# Mutating a minibinder against a plasmid stabilization protein

The target is a plasmid stabilization protein from Hyphomicrobiales.

Target sequence: MPARVLFSGAARNDLNDIFDWIAAHAGPDRAIAYVRRIERQCLDLQSFPERGTRRDDVRPGLRTIGFERRVTIAFTVRDGAVVVLRILYAGRSLDQAFL

Starting binder sequence: DDDDELESLSSVIRLIYAREYAYEYFRAIVERQGLDPDEDTPENRALFAAILKIMRAAFSPSDTVDEGMERFRKAVRQ

The two are predicted to dock like this:
């Protein structure tokens, strides 16, 4: 069975913040296109949920994958589901996101 | 209540719908005026921000898509 992809409340807020920032600074067309690409990358995790870089040093079970050099998707695999925990934009610290 | 660390798939779908519906509504309005919704202008940014705010307010996590759209339509008449 393919893994489900779930988003934490923090990841949802991260995505909204990214979207709102791009819409305000580059316009709605570019914002919608960029967020669609992020979401597609997150959903693609269900096909191979054990990809990405292990970051157990930050949080047990944590994995990260980069997207377009500006976004870090932080996720874990829990009970057959991929749980996206944070979506960090433009140099936000992974360590501080999980304090 | 869902905890802050996890969000159900239905909640994610509603978030996607609000943003996508706001964008489609924005495009329709601008195109009906004979203008280009892909042009990056202060007017387009402001209109889209207003539509998105109303759409997000209309889409409660516990409501159906149809209920959210009905609340949105009522809100934009004002």
């Amino acid at each position: 069975m393919p893994a489900r992809v779930l988003f934490s409340g923090a990841a949802r807020n991260d995505l909204n913040d990214i979207f709102d920032w791009i819409a305000a600074h580059a316009g709605p067309d570019r914002a919608i296109a960029y967020v669609r690409r992020i979401e597609r990358q997150c959903l693609d995790l269900q096909s191979f949920p054990e990809r990405g870089t292990r970051r157990d040093d930050v949080r047990p079970g944590l994995r990260t994958i980069g997207f377009e050099r500006r976004v870090t998707i932080a996720f874990t695999v829990r009970d057959g589901a991929v749980v996206v925990l944070r979506i960090l934009y433009a140099g936000r610290s992974l360590d501080q996101a999980f304090l | 209540d869902d905890d802050d660390e996890l969000e159900s798939l239905s909640s994610v779908i509603r978030l996607i719908y609000a943003r996508e519906y706001a964008y489609e509504y924005f495009r329709a309005i601008v195109e009906r005026q004979g203008l280009d919704p892909d042009e990056d202008t202060p007017e387009n940014r402001a209109l889209f921000a207003a539509i998105l705010k109303i759409m997000r307010a209309a889409f409660s996590p516990s409501d159906t898509v149809d209920e959210g759209m009905e609340r949105f339509r009522k809100a934009v008449r004002q």

All structures and binding changes here are computational predictions, not measurements.

## 1. R19F

Binder Arg19, in helix 1, rests on target Phe19 and forms a salt bridge with target Glu39. What is the likely effect of R19F?

A large gain in binding is predicted, and this mutant becomes the incumbent. The new ring lies against target Asn16, Phe19 and Val35, a largely nonpolar patch that probably suits it better than a charge. Elsewhere, binder Leu9, Leu15 and Ile16 gain contacts, while Tyr23, Phe26 and Arg45 lose some.

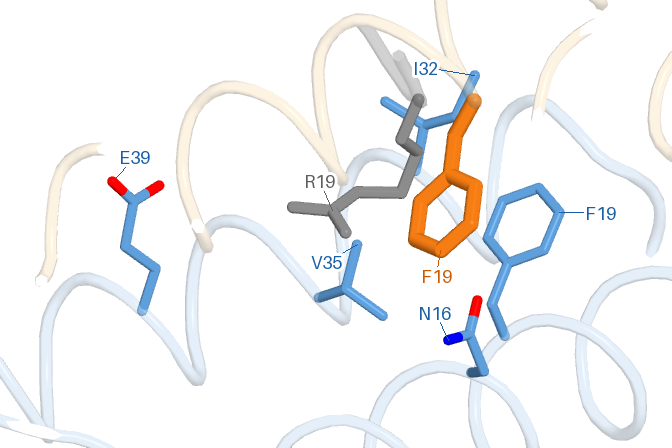
R19F, with the old side chain gray, the new one orange, and target Asn16, Phe19, Ile32, Val35 and Glu39 blue. These views use one predicted model apiece and draw its polar contacts as dashes; some don't hold up in repeat predictions, and the text doesn't count them.

## 2. I16Q

Binder Ile16, in helix 1, touches target Val35 and Glu39. Does binding go down after I16Q?

Yes, predicted binding falls sharply. Glutamine hydrogen-bonds to the backbone of target Ile32 and meets Arg36, but leaves Val35. The polar bond seems a poor exchange for hydrophobic packing.

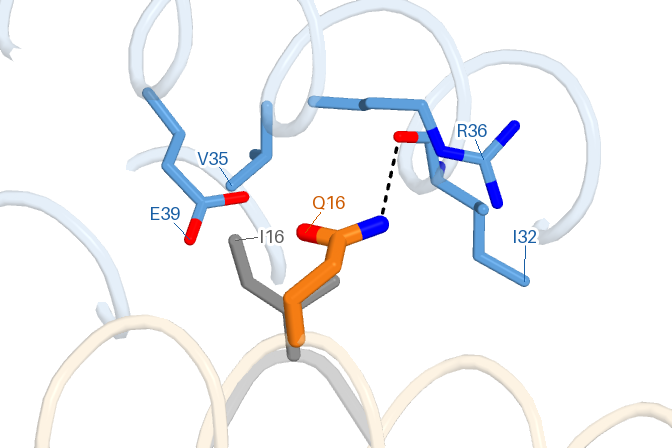
I16Q beside target Ile32, Val35, Arg36 and Glu39.

## 3. R56Y

Binder Arg56, in helix 2, makes a hydrogen bond to target Asn16 and a salt bridge to Asp20. Could R56Y boost affinity?

No, it is expected to reduce binding greatly. No reliable bound arrangement emerges, plausibly because tyrosine has no positive charge to offer target Asp20.

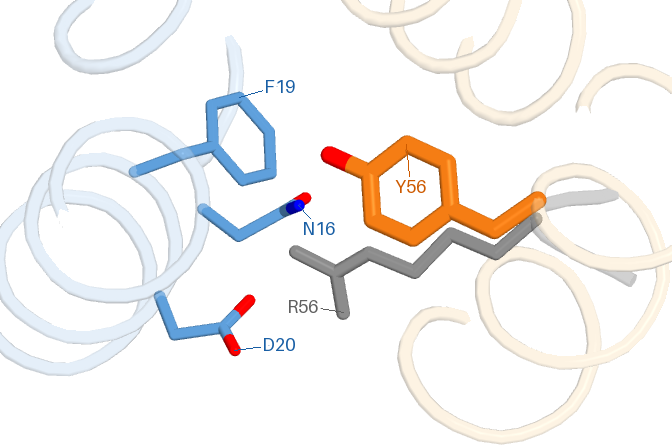
R56Y laid onto the incumbent's pose, with target Asn16, Phe19 and Asp20.

## 4. E20A

Binder Glu20, in helix 1, lies against target Ile32 and Arg36, pairing with the arginine's charge. What is E20A likely to do?

The prediction is a large loss of binding, with the binder's placement left uncertain. Alanine cannot form the salt bridge, which may help hold this helix in position.

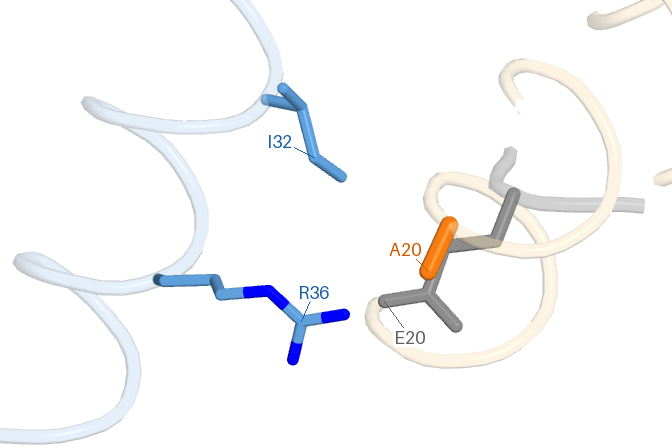
E20A with target Ile32 and Arg36.

## 5. F59K

Binder Phe59, in helix 2, has no lasting contact with the target. Does F59K weaken binding?

No, computed binding stays about level, and the mutation is not kept. Lysine makes no consistent contact either, which probably explains why such different chemistry matters so little.

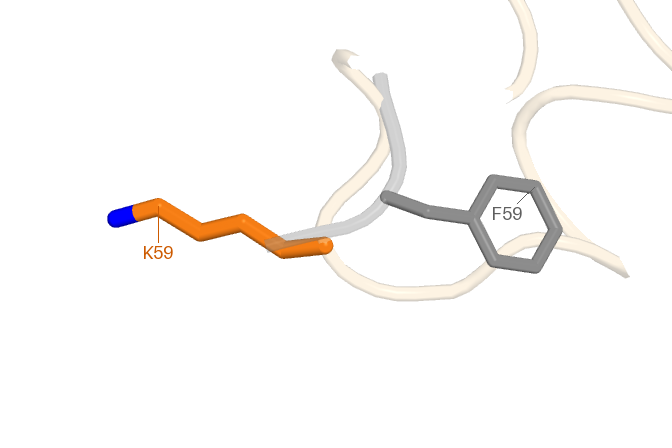
F59K, with no target residue near enough to draw.

## 6. F19G

The incumbent's Phe19 sits against target Asn16, Phe19 and Val35. Could F19G strengthen binding?

No, modelled binding is far weaker. Glycine only grazes target Phe19 and Ile32. Removing the side chain presumably leaves the patch uncovered, and glycine may also loosen the helix.

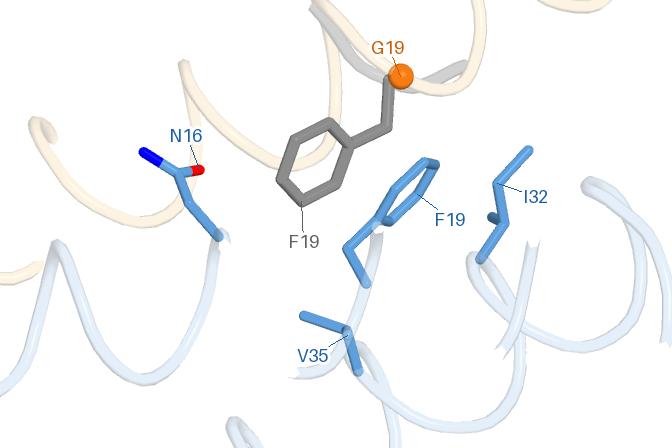
F19G facing target Asn16, Phe19, Ile32 and Val35.

## 7. R56S

Binder Arg56 links helix 2 to target Asn16 and Asp20. What effect should R56S have?

A steep loss of binding is predicted, and the complex cannot be modelled with confidence. Serine can form hydrogen bonds, but it is short and neutral, so it probably cannot replace arginine's reach and charge.

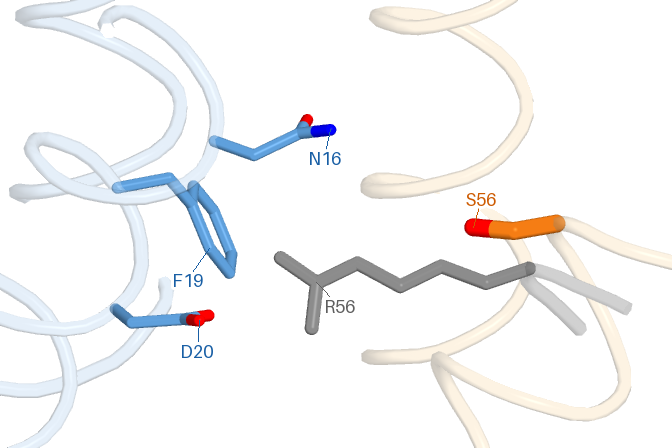
R56S near target Asn16, Phe19 and Asp20.

## 8. F19I

Binder Phe19 spans target Asn16, Phe19 and Val35. Does binding drop with F19I?

Yes, predicted binding drops. Isoleucine touches target Phe19 and Ile32 but misses Asn16 and Val35, and binder Ile16 also loses its hold on target Val35. A smaller hydrophobic group apparently does only part of the ring's job.

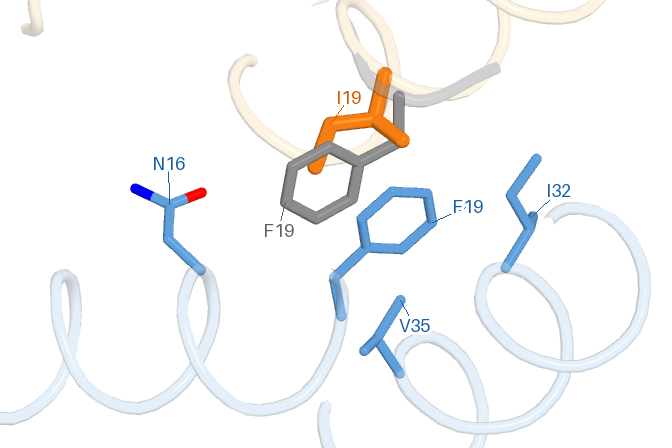
F19I among target Asn16, Phe19, Ile32 and Val35.

## 9. E7M

Binder Glu7, in the loop before helix 1, shares a backbone hydrogen bond with target Phe7 and lies along target Arg12 in a salt bridge. Could E7M raise affinity?

Yes, binding is predicted to improve, and R19F+E7M becomes the incumbent. Methionine keeps the backbone bond and the packing against target Arg12, and now packs against Phe7 too. The added nonpolar contact seems to outweigh losing both the salt bridge and the contact between binder Leu15 and target Arg12.

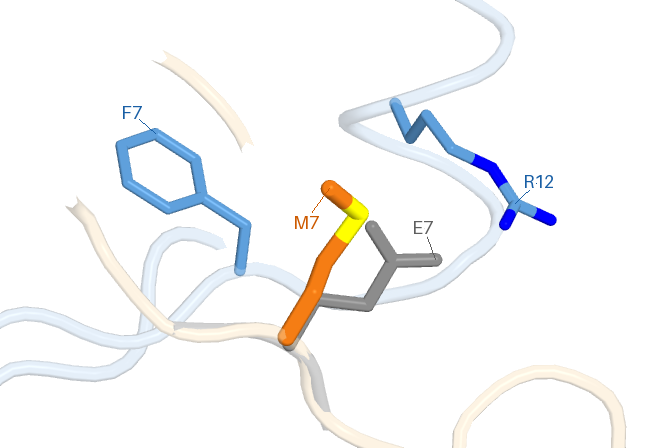
E7M beside target Phe7 and Arg12.

## 10. L9E

Binder Leu9, early in helix 1, leans on target Phe7 and bonds backbone to backbone with Val5. What is the likely result of L9E?

Computed binding weakens. Glutamate gives up those contacts and touches target Leu43 instead, and gains elsewhere, including a salt bridge from binder Asp3 to target Arg59, do not compensate. A charge is probably ill suited to these hydrophobic neighbours.

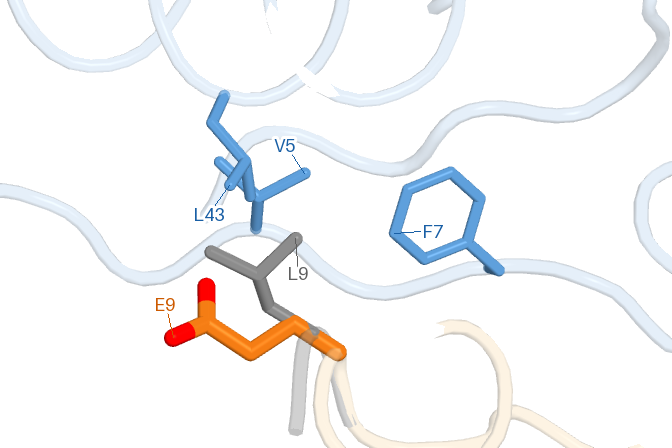
L9E with target Val5, Phe7 and Leu43.

## 11. F19R

Binder Phe19 still covers target Asn16, Phe19 and Val35. Does binding fall when F19R restores the starting residue?

Yes, it falls a long way in the model, which finds no dependable placement for the binder. This agrees with the first mutant and suggests that binder Met7 cannot make up for the missing ring.

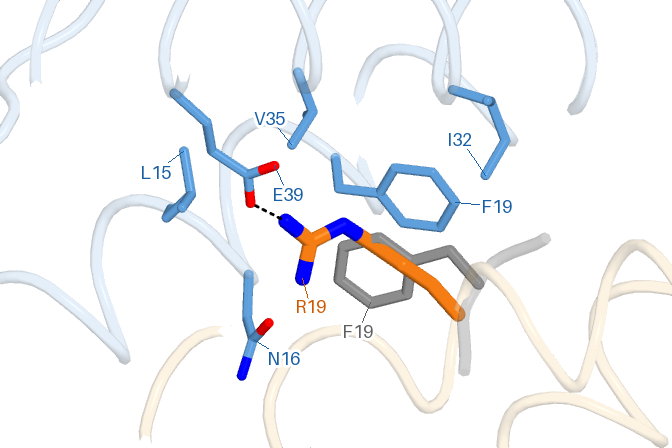
F19R amid target Leu15, Asn16, Phe19, Ile32, Val35 and Glu39.

## 12. I16Q

In the present incumbent, Ile16 contacts target Val35, Arg36 and Glu39. Could I16Q improve affinity in this setting?

No, predicted binding is again much weaker, and this time the bound geometry is uncertain. The same result in both backgrounds points to a need for nonpolar packing here.

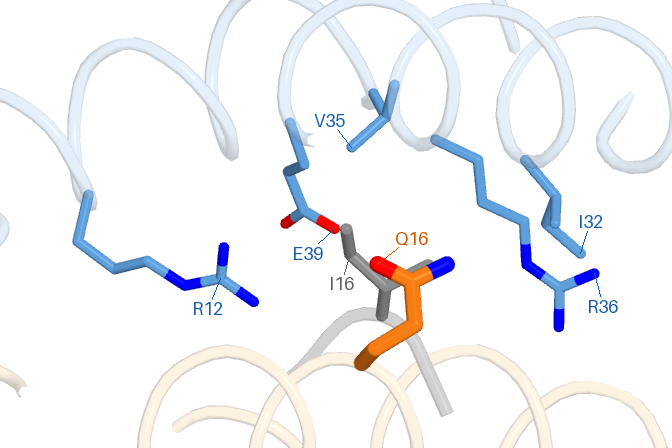
I16Q with target Arg12, Ile32, Val35, Arg36 and Glu39.

## 13. L9I

Binder Leu9 touches target Phe7 and has a backbone hydrogen bond with Val5. How is L9I likely to affect binding?

No real change is predicted, so leucine stays. Isoleucine loses the backbone bond but packs against target Phe7 and Leu43. Since glutamate loses that bond too, hydrophobic contact with target Phe7 looks like the more important feature.

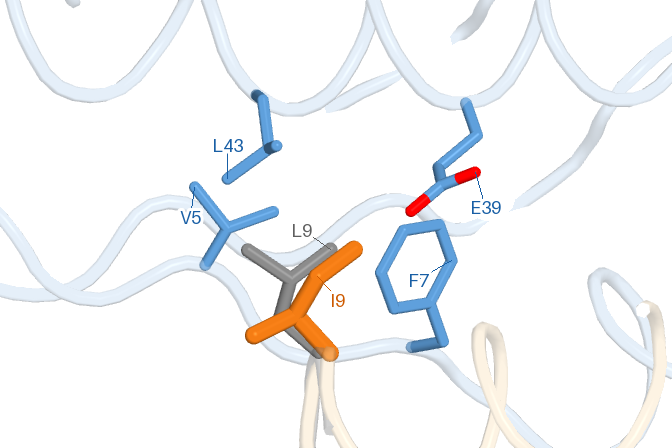
L9I near target Val5, Phe7, Glu39 and Leu43.

## 14. E20L

Binder Glu20 rests on target Ile32 and forms an ion pair with Arg36. Does E20L lower binding?

Yes, modelled binding drops heavily, and no trustworthy pose results. With neither small alanine nor bulkier leucine able to substitute, the negative charge is the likeliest missing ingredient.

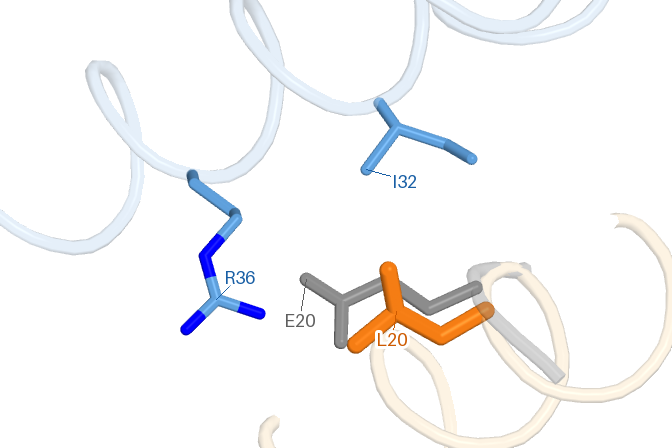
E20L beside target Ile32 and Arg36.

## 15. F19L

The ring of binder Phe19 meets target Asn16, Phe19 and Val35. Could F19L tighten binding?

No, a large loss is predicted. Leucine retains only target Phe19, and binder Arg45 loses its hydrogen bond to target Ala24. Hydrophobicity alone appears insufficient without the ring's broad, flat shape. The milder loss with isoleucine may reflect its contact with target Ile32.

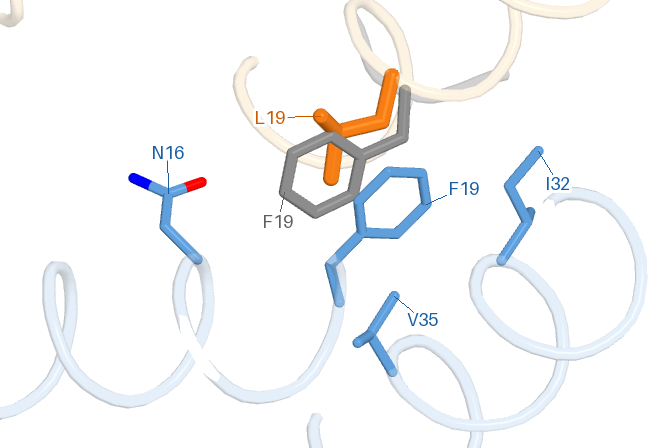
F19L facing target Asn16, Phe19, Ile32 and Val35.

## 16. Y23E

Binder Tyr23, in helix 1, lies across target Pro28, Asp29 and Ile32. What is the probable effect of Y23E?

Binding is expected to be far weaker, and the model cannot place this mutant reliably. Glutamate removes the aromatic surface and would bring a negative charge near target Asp29, either of which could contribute.

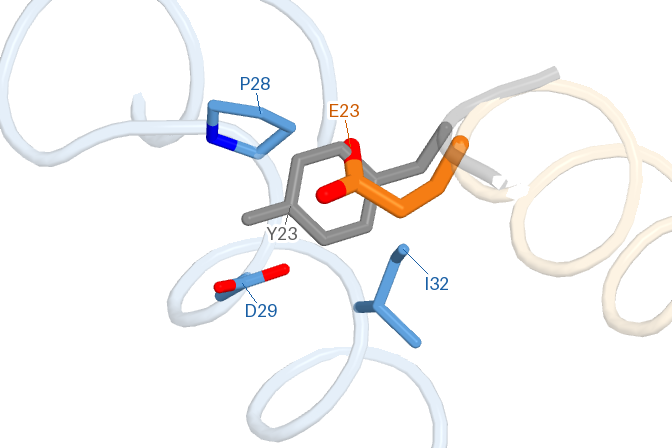
Y23E with target Pro28, Asp29 and Ile32.

## 17. R45K

Binder Arg45, in helix 2, hydrogen-bonds to the backbone of target Ala24. Does binding decline after R45K?

No, it is predicted to stay about the same, and the incumbent keeps arginine. Lysine makes the same bond, so either long, positive donor seems adequate.

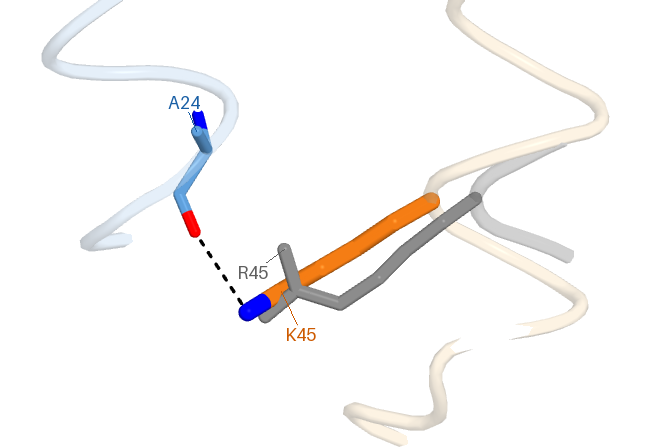
R45K beside target Ala24.

## 18. R56Y

Binder Arg56 still hydrogen-bonds to target Asn16 and pairs with Asp20. Could R56Y boost affinity with E7M in place?

No, computed binding again falls greatly, with no well-defined complex. Large tyrosine and small serine both fare badly, which suggests that the lost charge matters more than size.

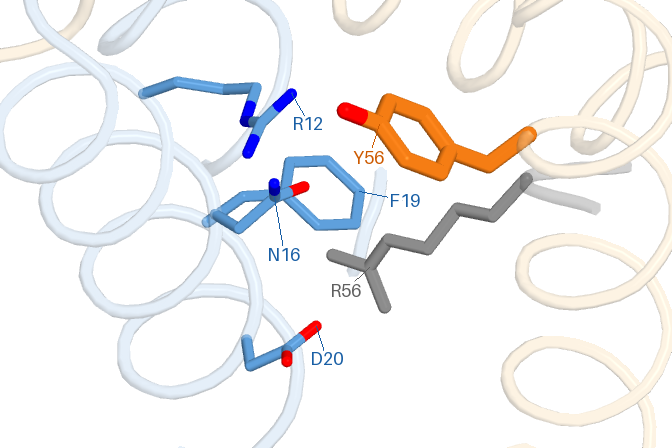
R56Y laid onto the incumbent's pose, with target Arg12, Asn16, Phe19 and Asp20.

## What the predictions favor

The best design is R19F+E7M, with a confidently modelled interface and far better predicted binding than the start.

Final binder sequence: DDDDELMSLSSVIRLIYAFEYAYEYFRAIVERQGLDPDEDTPENRALFAAILKIMRAAFSPSDTVDEGMERFRKAVRQ

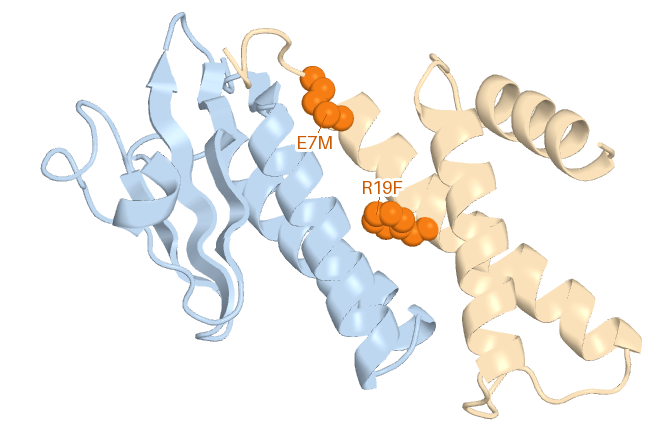
The final complex, with the target pale blue, the binder pale orange, and the R19F+E7M side chains as orange spheres.

The predictions favor a hydrophobic face on binder helix 1. Position 19 does best with phenylalanine, covering target Asn16, Phe19 and Val35. Around it, binder Ile16 supplies nonpolar packing at target Val35, binder Tyr23 lays a ring over target Pro28 and Ile32, and either leucine or isoleucine at position 9 meets target Phe7. In the preceding loop, methionine at position 7 also reaches target Phe7 and is preferred to a salt-bridging glutamate.

The predictions also favor keeping particular charge pairs: binder Glu20 with target Arg36, and binder Arg56 with target Asp20. Binder position 45 accepts arginine or lysine, and position 59 appears to contribute little. The changes to avoid in the binder are neutral replacements at 20 or 56, glutamine at 16, an acid at 9 or 23, and a smaller or charged residue in place of the ring at 19.